Mutating an antibody Fv against a Desulfonatronovibrio protein

The target is a polyhydroxyalkanoic acid system family protein from Desulfonatronovibrio: MPHASIVVKTPLNPDTVLKRIQYLADDLLKEHGTQVITLHNNLDSENPDVTLNIGGYTLHGRLFIYSGWVELNVKYPWTASIYKNKIKQEVHEILYSLLNGDT

The starting Fv, with heavy (HC) and light (LC) chains each numbered sequentially: VH: QVQLVQSGAEVKKPGSSVKVSCKASGGGLLLDLDSWVRQAPGQGLEWMGRIRPYLGGTNYAQKFQGRVTITADKSTSTAYMELSSLRSEDTAVYYCARIVFHISPDVFDSAMAVWGQGTAVTVSS VL: DIQMTQSPSSLSASVGDRVTITCRASQSVEALVSWYQQKPGKAPKLLIYAASKLQSGVPSRFSGSGSGTDFTLTITSLQPEDFATYYCQQSYSPTWTFGQGTKVEIK

In silico complex, binder last:
Amino acid sequence: MPHASIVVKTPLNPDTVLKRIQYLADDLLKEHGTQVITLHNNLDSENPDVTLNIGGYTLHGRLFIYSGWVELNVKYPWTASIYKNKIKQEVHEILYSLLNGDT
Amino acid sequence: QVQLVQSGAEVKKPGSSVKVSCKASGGGLLLDLDSWVRQAPGQGLEWMGRIRPYLGGTNYAQKFQGRVTITADKSTSTAYMELSSLRSEDTAVYYCARIVFHISPDVFDSAMAVWGQGTAVTVSS
Amino acid sequence: DIQMTQSPSSLSASVGDRVTITCRASQSVEALVSWYQQKPGKAPKLLIYAASKLQSGVPSRFSGSGSGTDFTLTITSLQPEDFATYYCQQSYSPTWTFGQGTKVEIK
């Protein structure tokens, strides 16, 4: 499967990034019964596997957390390659809001 | 089955603000995107902006940046568009629209699939 | 913002005619163009998304094509209910834009 790399700058330190994403994921589930993002940290708690739900469709990826920025690498089917820039845009907006938006 | 019901017509003076509401029924605001579009009399459609209610992100058309504010109340499934510093050229019908994703292994797009009935706003002295 | 330029601005046609409306983007929008129909006093109605995909409930006489900067909406056999104004719209940018519209009138 082809991959798209999404980079978001954030002033949050790496531990705060994971806590913030987990908190917002839990809040969305509790408040609205739905997951927008899920962190899967069974084997690598520092660079977790991620699932994103966009419009009922699930994208799979992996989160890489650095000092001052985060990279999310998402998989998409090669048949959707013409939409690569739209996929990156939507994932970027979600990730940016999770890390830098109002809470 | 989602329906969007907008607030009633308004008459406003120049320099004031207007806040139009858009209430969703049958679907709520969960994970949905709401868009705002206006149409001046005899003119075409003009996209104003959108909001992603749960994550709170907004995007505004350059023309309206600084004058438009789009918000949502998740508890009432209601979105709001506020336009400030009104002028006579802001006289228009204002629509809310639900953005629906069309996603499959070979398509990744979104479009305004469900529309409110429109709210007429008249700006006159 | 990406400019979307439609042509023609208006056209006259008879029932049964084939009608073609074009839309040009000021830069590539890939295949991220939607087409809408609007009748006087009514909200717009989505016809086509992703340049060529037919929205549920839309008659098969409507079709769309194009990618990059040039897009076309075609009605293969115009019906009385098709006299309306048509708009293209790009969803490529975070800031969406409409074309200025094409009015289809009865001849």

Nothing here is measured in a lab; every structure and every effect is a computed prediction.

1. The starting Fv is the first template, and it takes HC F101H and HC P105H. In CDR-H3, F101 rests against target E90, while the P105 backbone hydrogen-bonds to target T79 and A80. Predicted binding is sharply reduced. The variant cannot be placed reliably, so its contacts are unknown. Losing proline's rigidity may loosen the loop, but either mutation could be responsible.

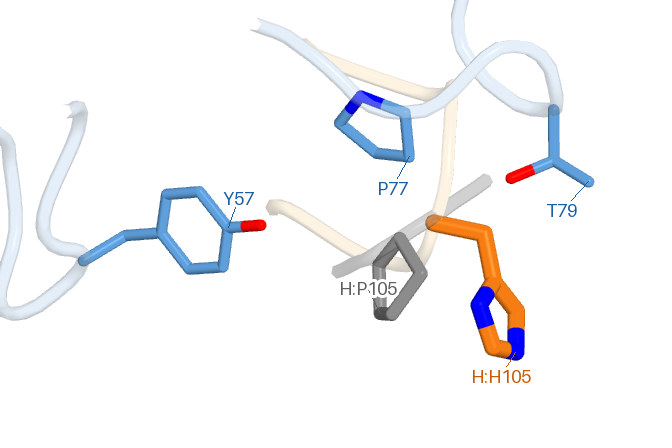
HC P105H overlaid on the template near target Y57, P77 and T79, with the old side chain gray, the new one orange and target residues blue. Throughout, dashed lines are the polar contacts of just the one model drawn; the discussion ignores those that don't recur across predictions.

2. LC E30R reverses the charge of a CDR-L1 residue that touches and hydrogen-bonds to target N85. The result is a far poorer predicted binder, with no dependable binding geometry. Arginine may forfeit that bond and be repelled by nearby target K84 and K86.

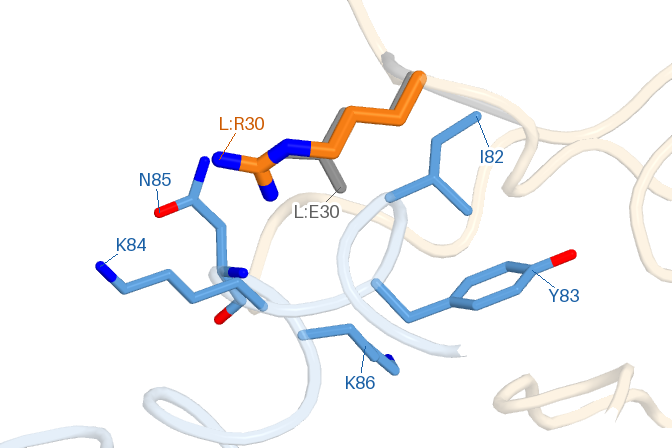
LC E30R overlaid beside target K84, N85 and K86.

3. This step pairs LC A50T with LC Y92E. A50 in CDR-L2 only grazes target Y83, whereas Y92 in CDR-L3 lies against target N85 and makes a backbone hydrogen bond to target Q89. Predicted affinity falls steeply, and the complex is uncertain. Trading an aromatic surface for a charge is a plausible cause, though it is not isolated.

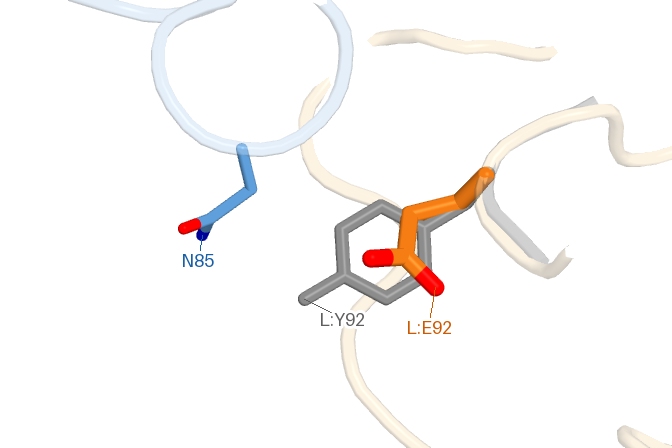
LC Y92E overlaid next to target N85.

4. Next come HC V107W and LC P94H, replacing residues that contact target Y83 and Q89, respectively. The pair is predicted to be strongly deleterious. No trustworthy placement emerges, but both side chains grow, so crowding is a reasonable guess.

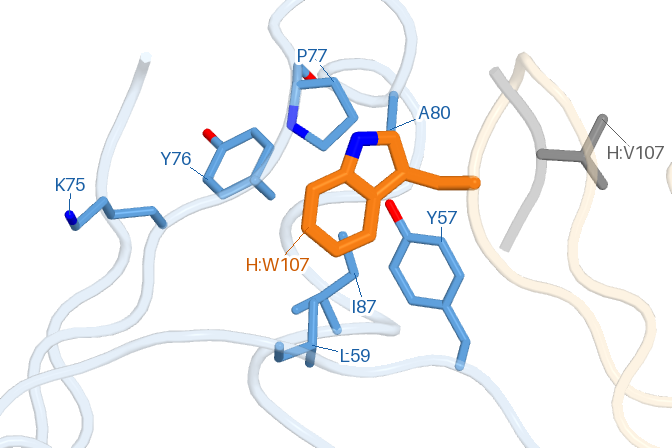
HC V107W overlaid among target Y57, L59, P77 and I87.

5. HC F108L changes the CDR-H3 ring nestled among target I54, Y83, K86, I87 and E90. This is expected to be a much weaker binder. Its contacts are unresolved, but since leucine is also hydrophobic, the pocket probably needs phenylalanine's size and flat shape.

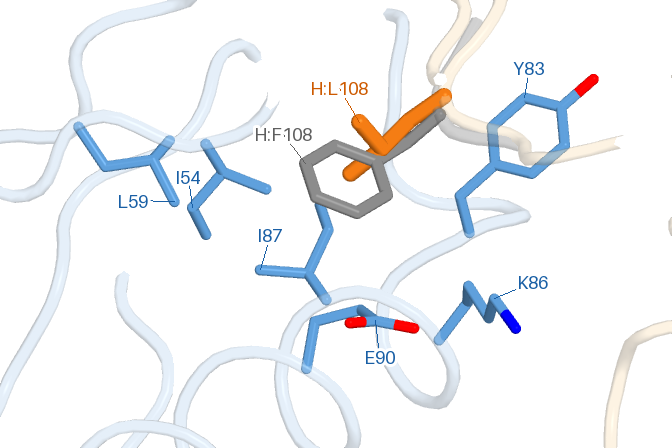
HC F108L overlaid among target I54, Y83, K86, I87 and E90.

6. HC P105G is combined with LC L32D. The proline's backbone bonds to target T79 and A80, and the CDR-L1 leucine leans on target Y83 and K86. Predicted binding is greatly reduced, with no clear docking. Glycine may make CDR-H3 too flexible, or aspartate may be costly to bury against the tyrosine ring.

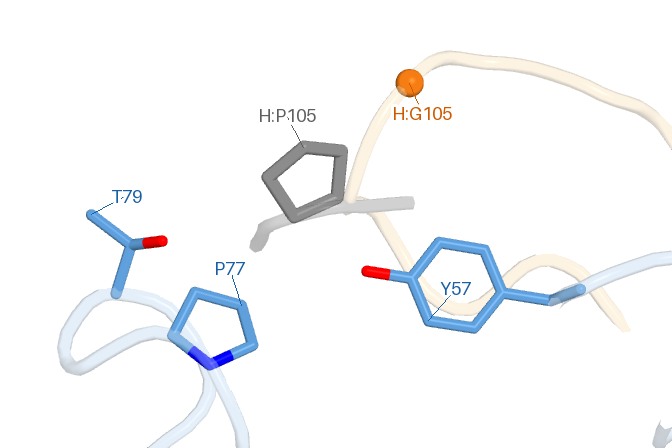
HC P105G overlaid near target Y57, P77 and T79.

7. HC F108Y adds a hydroxyl to the ring beside target Y83 and I87, while LC S91T adds a methyl to a residue with a backbone hydrogen bond to target K86. Predicted affinity falls a long way. Without a reliable structure, one can only suspect that at least one site lacks room for the extra group.

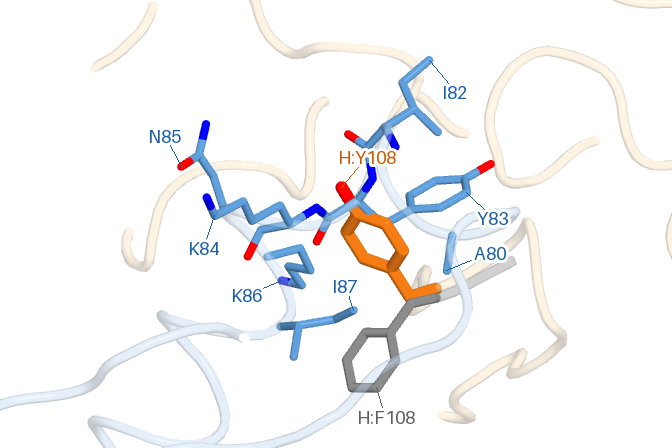
HC F108Y overlaid near target Y83, K86 and I87.

8. HC I103V shortens a CDR-H3 side chain touching target I54 and Y57, and LC Y92G removes the ring lying on target N85. The variant is a poorer predicted binder, though the drop is smaller than in earlier steps. Its placement is doubtful; lost packing surface at either site could explain the result.

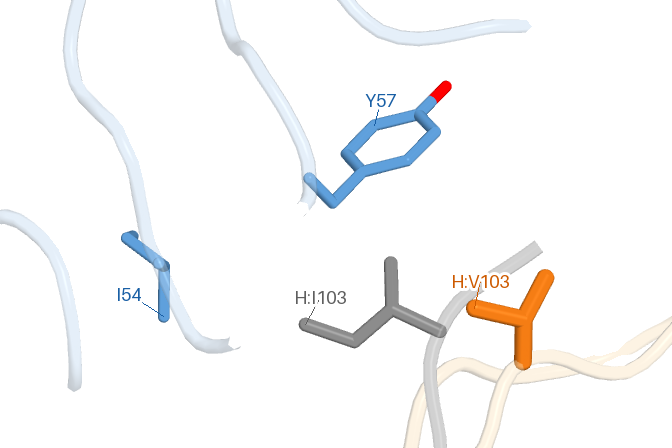
HC I103V overlaid against target I54 and Y57.

9. HC L55W enlarges the CDR-H2 residue that meets target I94 and S97, and HC I103L reshapes the one on target I54 and Y57. Predicted binding is reduced, and the new contacts cannot be trusted. Both replacements are hydrophobic, which suggests a problem of fit.

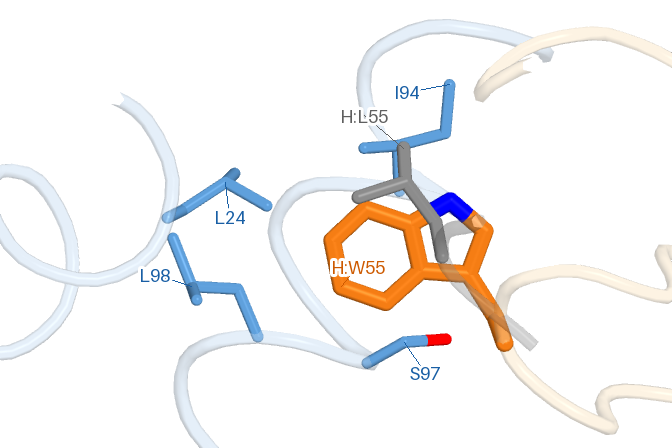
HC L55W with target L24, I94, S97 and L98.

10. HC F108Y, in the pocket by target Y83 and I87, now accompanies LC E30D, which shortens the acid bonded to target N85. A much weaker binder is expected, and no convincing complex forms in the model. Every replacement of HC F108 so far accompanies a large loss, which casts suspicion on the hydroxyl without clearing LC D30.

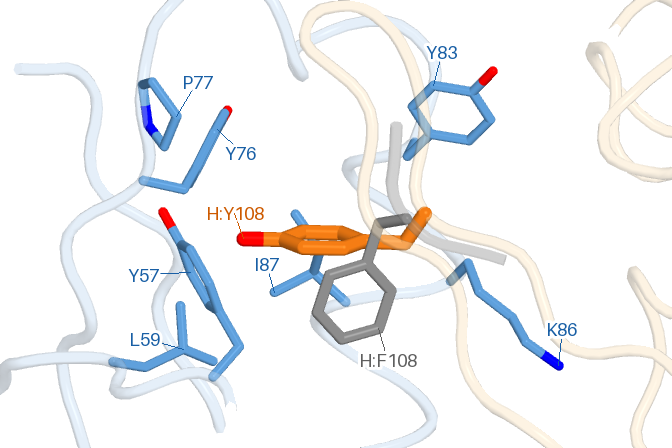
HC F108Y overlaid among target Y57, L59, Y83 and I87.

11. HC L30A trims a CDR-H1 residue touching target H32, and LC W96Y shrinks a CDR-L3 ring that just brushes target K86. Predicted binding is improved, and both mutations enter the template. HC A30 still meets target H32, LC Y96 remains marginal, and HC L29 gains contact with target G55. A smaller side chain may let CDR-H1 settle closer, but the LC change could matter as much.

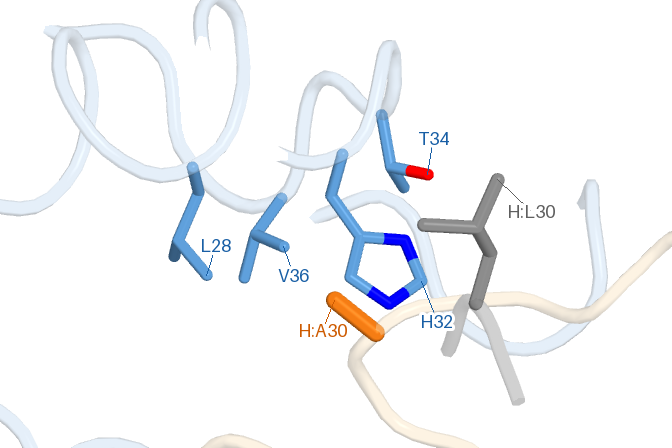
HC L30A with target L28, H32 and V36.

12. The new template receives LC L32Q and LC S93H. L32 sits against target Y83 and K86, while S93 scarcely reaches target Q89. The combination is predicted to be highly deleterious, leaving the binding mode undefined. As in step 6, a polar residue at LC 32 may spoil nonpolar packing, although neither step tests it alone.

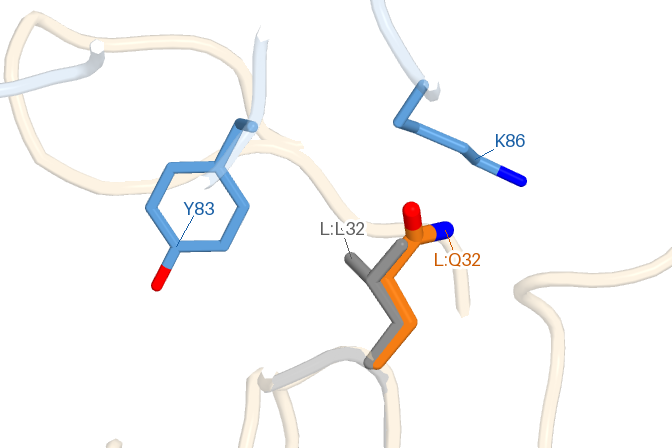
LC L32Q overlaid against target Y83 and K86.

13. LC E30D is tried with LC A31S. The glutamate hydrogen-bonds to target N85, and the alanine lightly touches target I82 and Y83. This is a far poorer predicted binder, with no credible placement. The shorter acid may lose its bond, or serine's hydroxyl may suit its nonpolar neighbors badly.

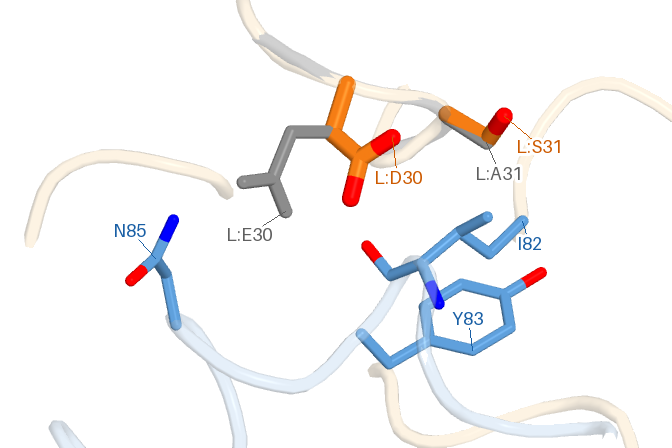
LC E30D and LC A31S overlaid near target I82, Y83 and N85.

14. LC E30D, again altering the partner of target N85, is paired with LC P94L, where proline rests on target Q89. Predicted affinity rises, and the template takes both. LC D30 now lies against target I82. LC L94 contacts target Q89 and E93 and makes a backbone hydrogen bond to Q89. Elsewhere, HC L55 gains target L98, while HC V107 loses target Y83, HC F108 loses target I54, and HC S110 loses a hydrogen bond to target K86. Leucine's reach and freer backbone plausibly drive the gain. Aspartate is tolerated here, so either its partners caused the losses in steps 10 and 13, or leucine compensates for it.

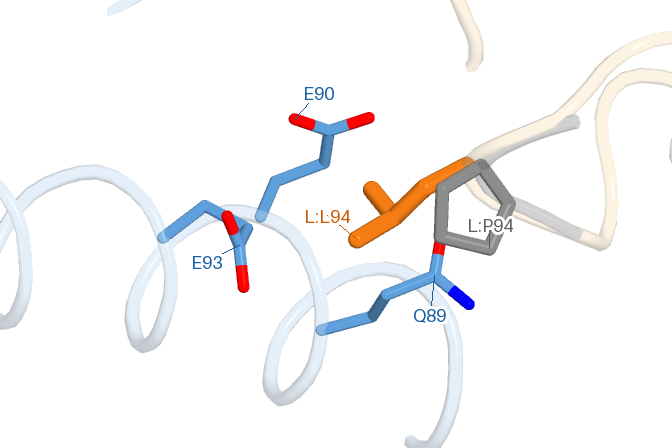
LC P94L with target Q89, E90 and E93.

15. HC S104T adds a methyl to a CDR-H3 residue at the fringe of target Y57. The mutation is predicted to be beneficial and joins the template. Threonine hardly touches Y57 either, and HC Y54 loses contact with target E31, so the contacts do not explain the gain. The branched side chain might steady the loop.

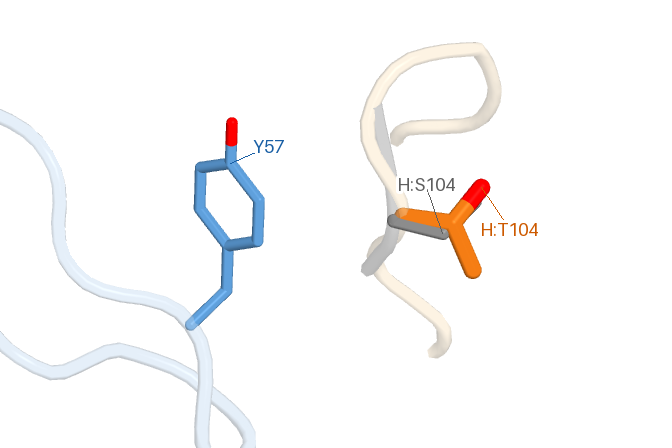
HC S104T beside target Y57.

16. HC A30L restores leucine where alanine touches target H32 and V36, and HC T104G removes the side chain skimming target Y57. Predicted binding is essentially unchanged, so the template stays. HC L30 reaches target L28, and HC G104 remains peripheral. HC L29 shifts from target G55 to H32, HC L31 trades target V36 and I94 for I54, and HC R52 gains a salt bridge to target E93. CDR-H1 seems able to repack around either residue, though the two mutations could also offset each other.

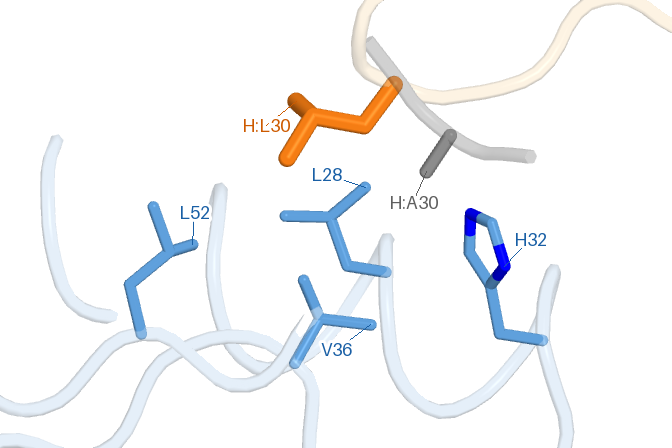
HC A30L with target L28, H32, V36 and L52.

The best design is the template from step 15, a far better predicted binder than the start, with a confidently modelled interface. It carries HC L30A and S104T plus LC E30D, P94L and W96Y: VH: QVQLVQSGAEVKKPGSSVKVSCKASGGGLALDLDSWVRQAPGQGLEWMGRIRPYLGGTNYAQKFQGRVTITADKSTSTAYMELSSLRSEDTAVYYCARIVFHITPDVFDSAMAVWGQGTAVTVSS VL: DIQMTQSPSSLSASVGDRVTITCRASQSVDALVSWYQQKPGKAPKLLIYAASKLQSGVPSRFSGSGSGTDFTLTITSLQPEDFATYYCQQSYSLTYTFGQGTKVEIK

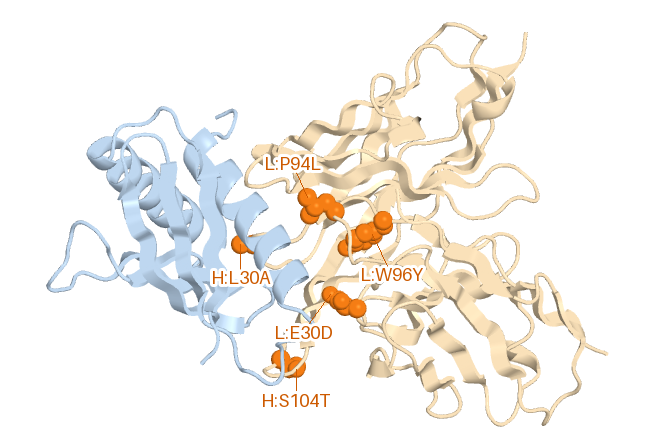
The final complex, with the target pale blue, the binder pale orange and side chains that differ from the start as orange spheres.

The predictions favor a closely fitted hydrophobic CDR-H3. The clearest case is phenylalanine at HC 108, against target Y83, K86, I87 and E90. Paired mutations also support keeping HC F101 and I103 on target I54, HC P105 by target T79, and HC V107, which touches target Y83 in the final model. HC R50 and R52 form salt bridges with target E90, and HC Y54 covers target L28 and H32, though none of these three is varied. Leucine suits HC 55, threonine is preferred to serine at HC 104, and HC 30 accepts alanine or leucine.

On the LC, the predictions favor nonpolar A31 and L32 against target Y83, S91 and Y92 with their backbone bonds to target K86 and Q89, leucine at 94 against target Q89 and E93, and an acid at 30. They argue directly against arginine at LC 30 and leucine at HC 108. More tentatively, they discourage polar residues at LC 31 and 32, tyrosine at HC 108, tryptophan at HC 55 or 107, and giving up proline at HC 105.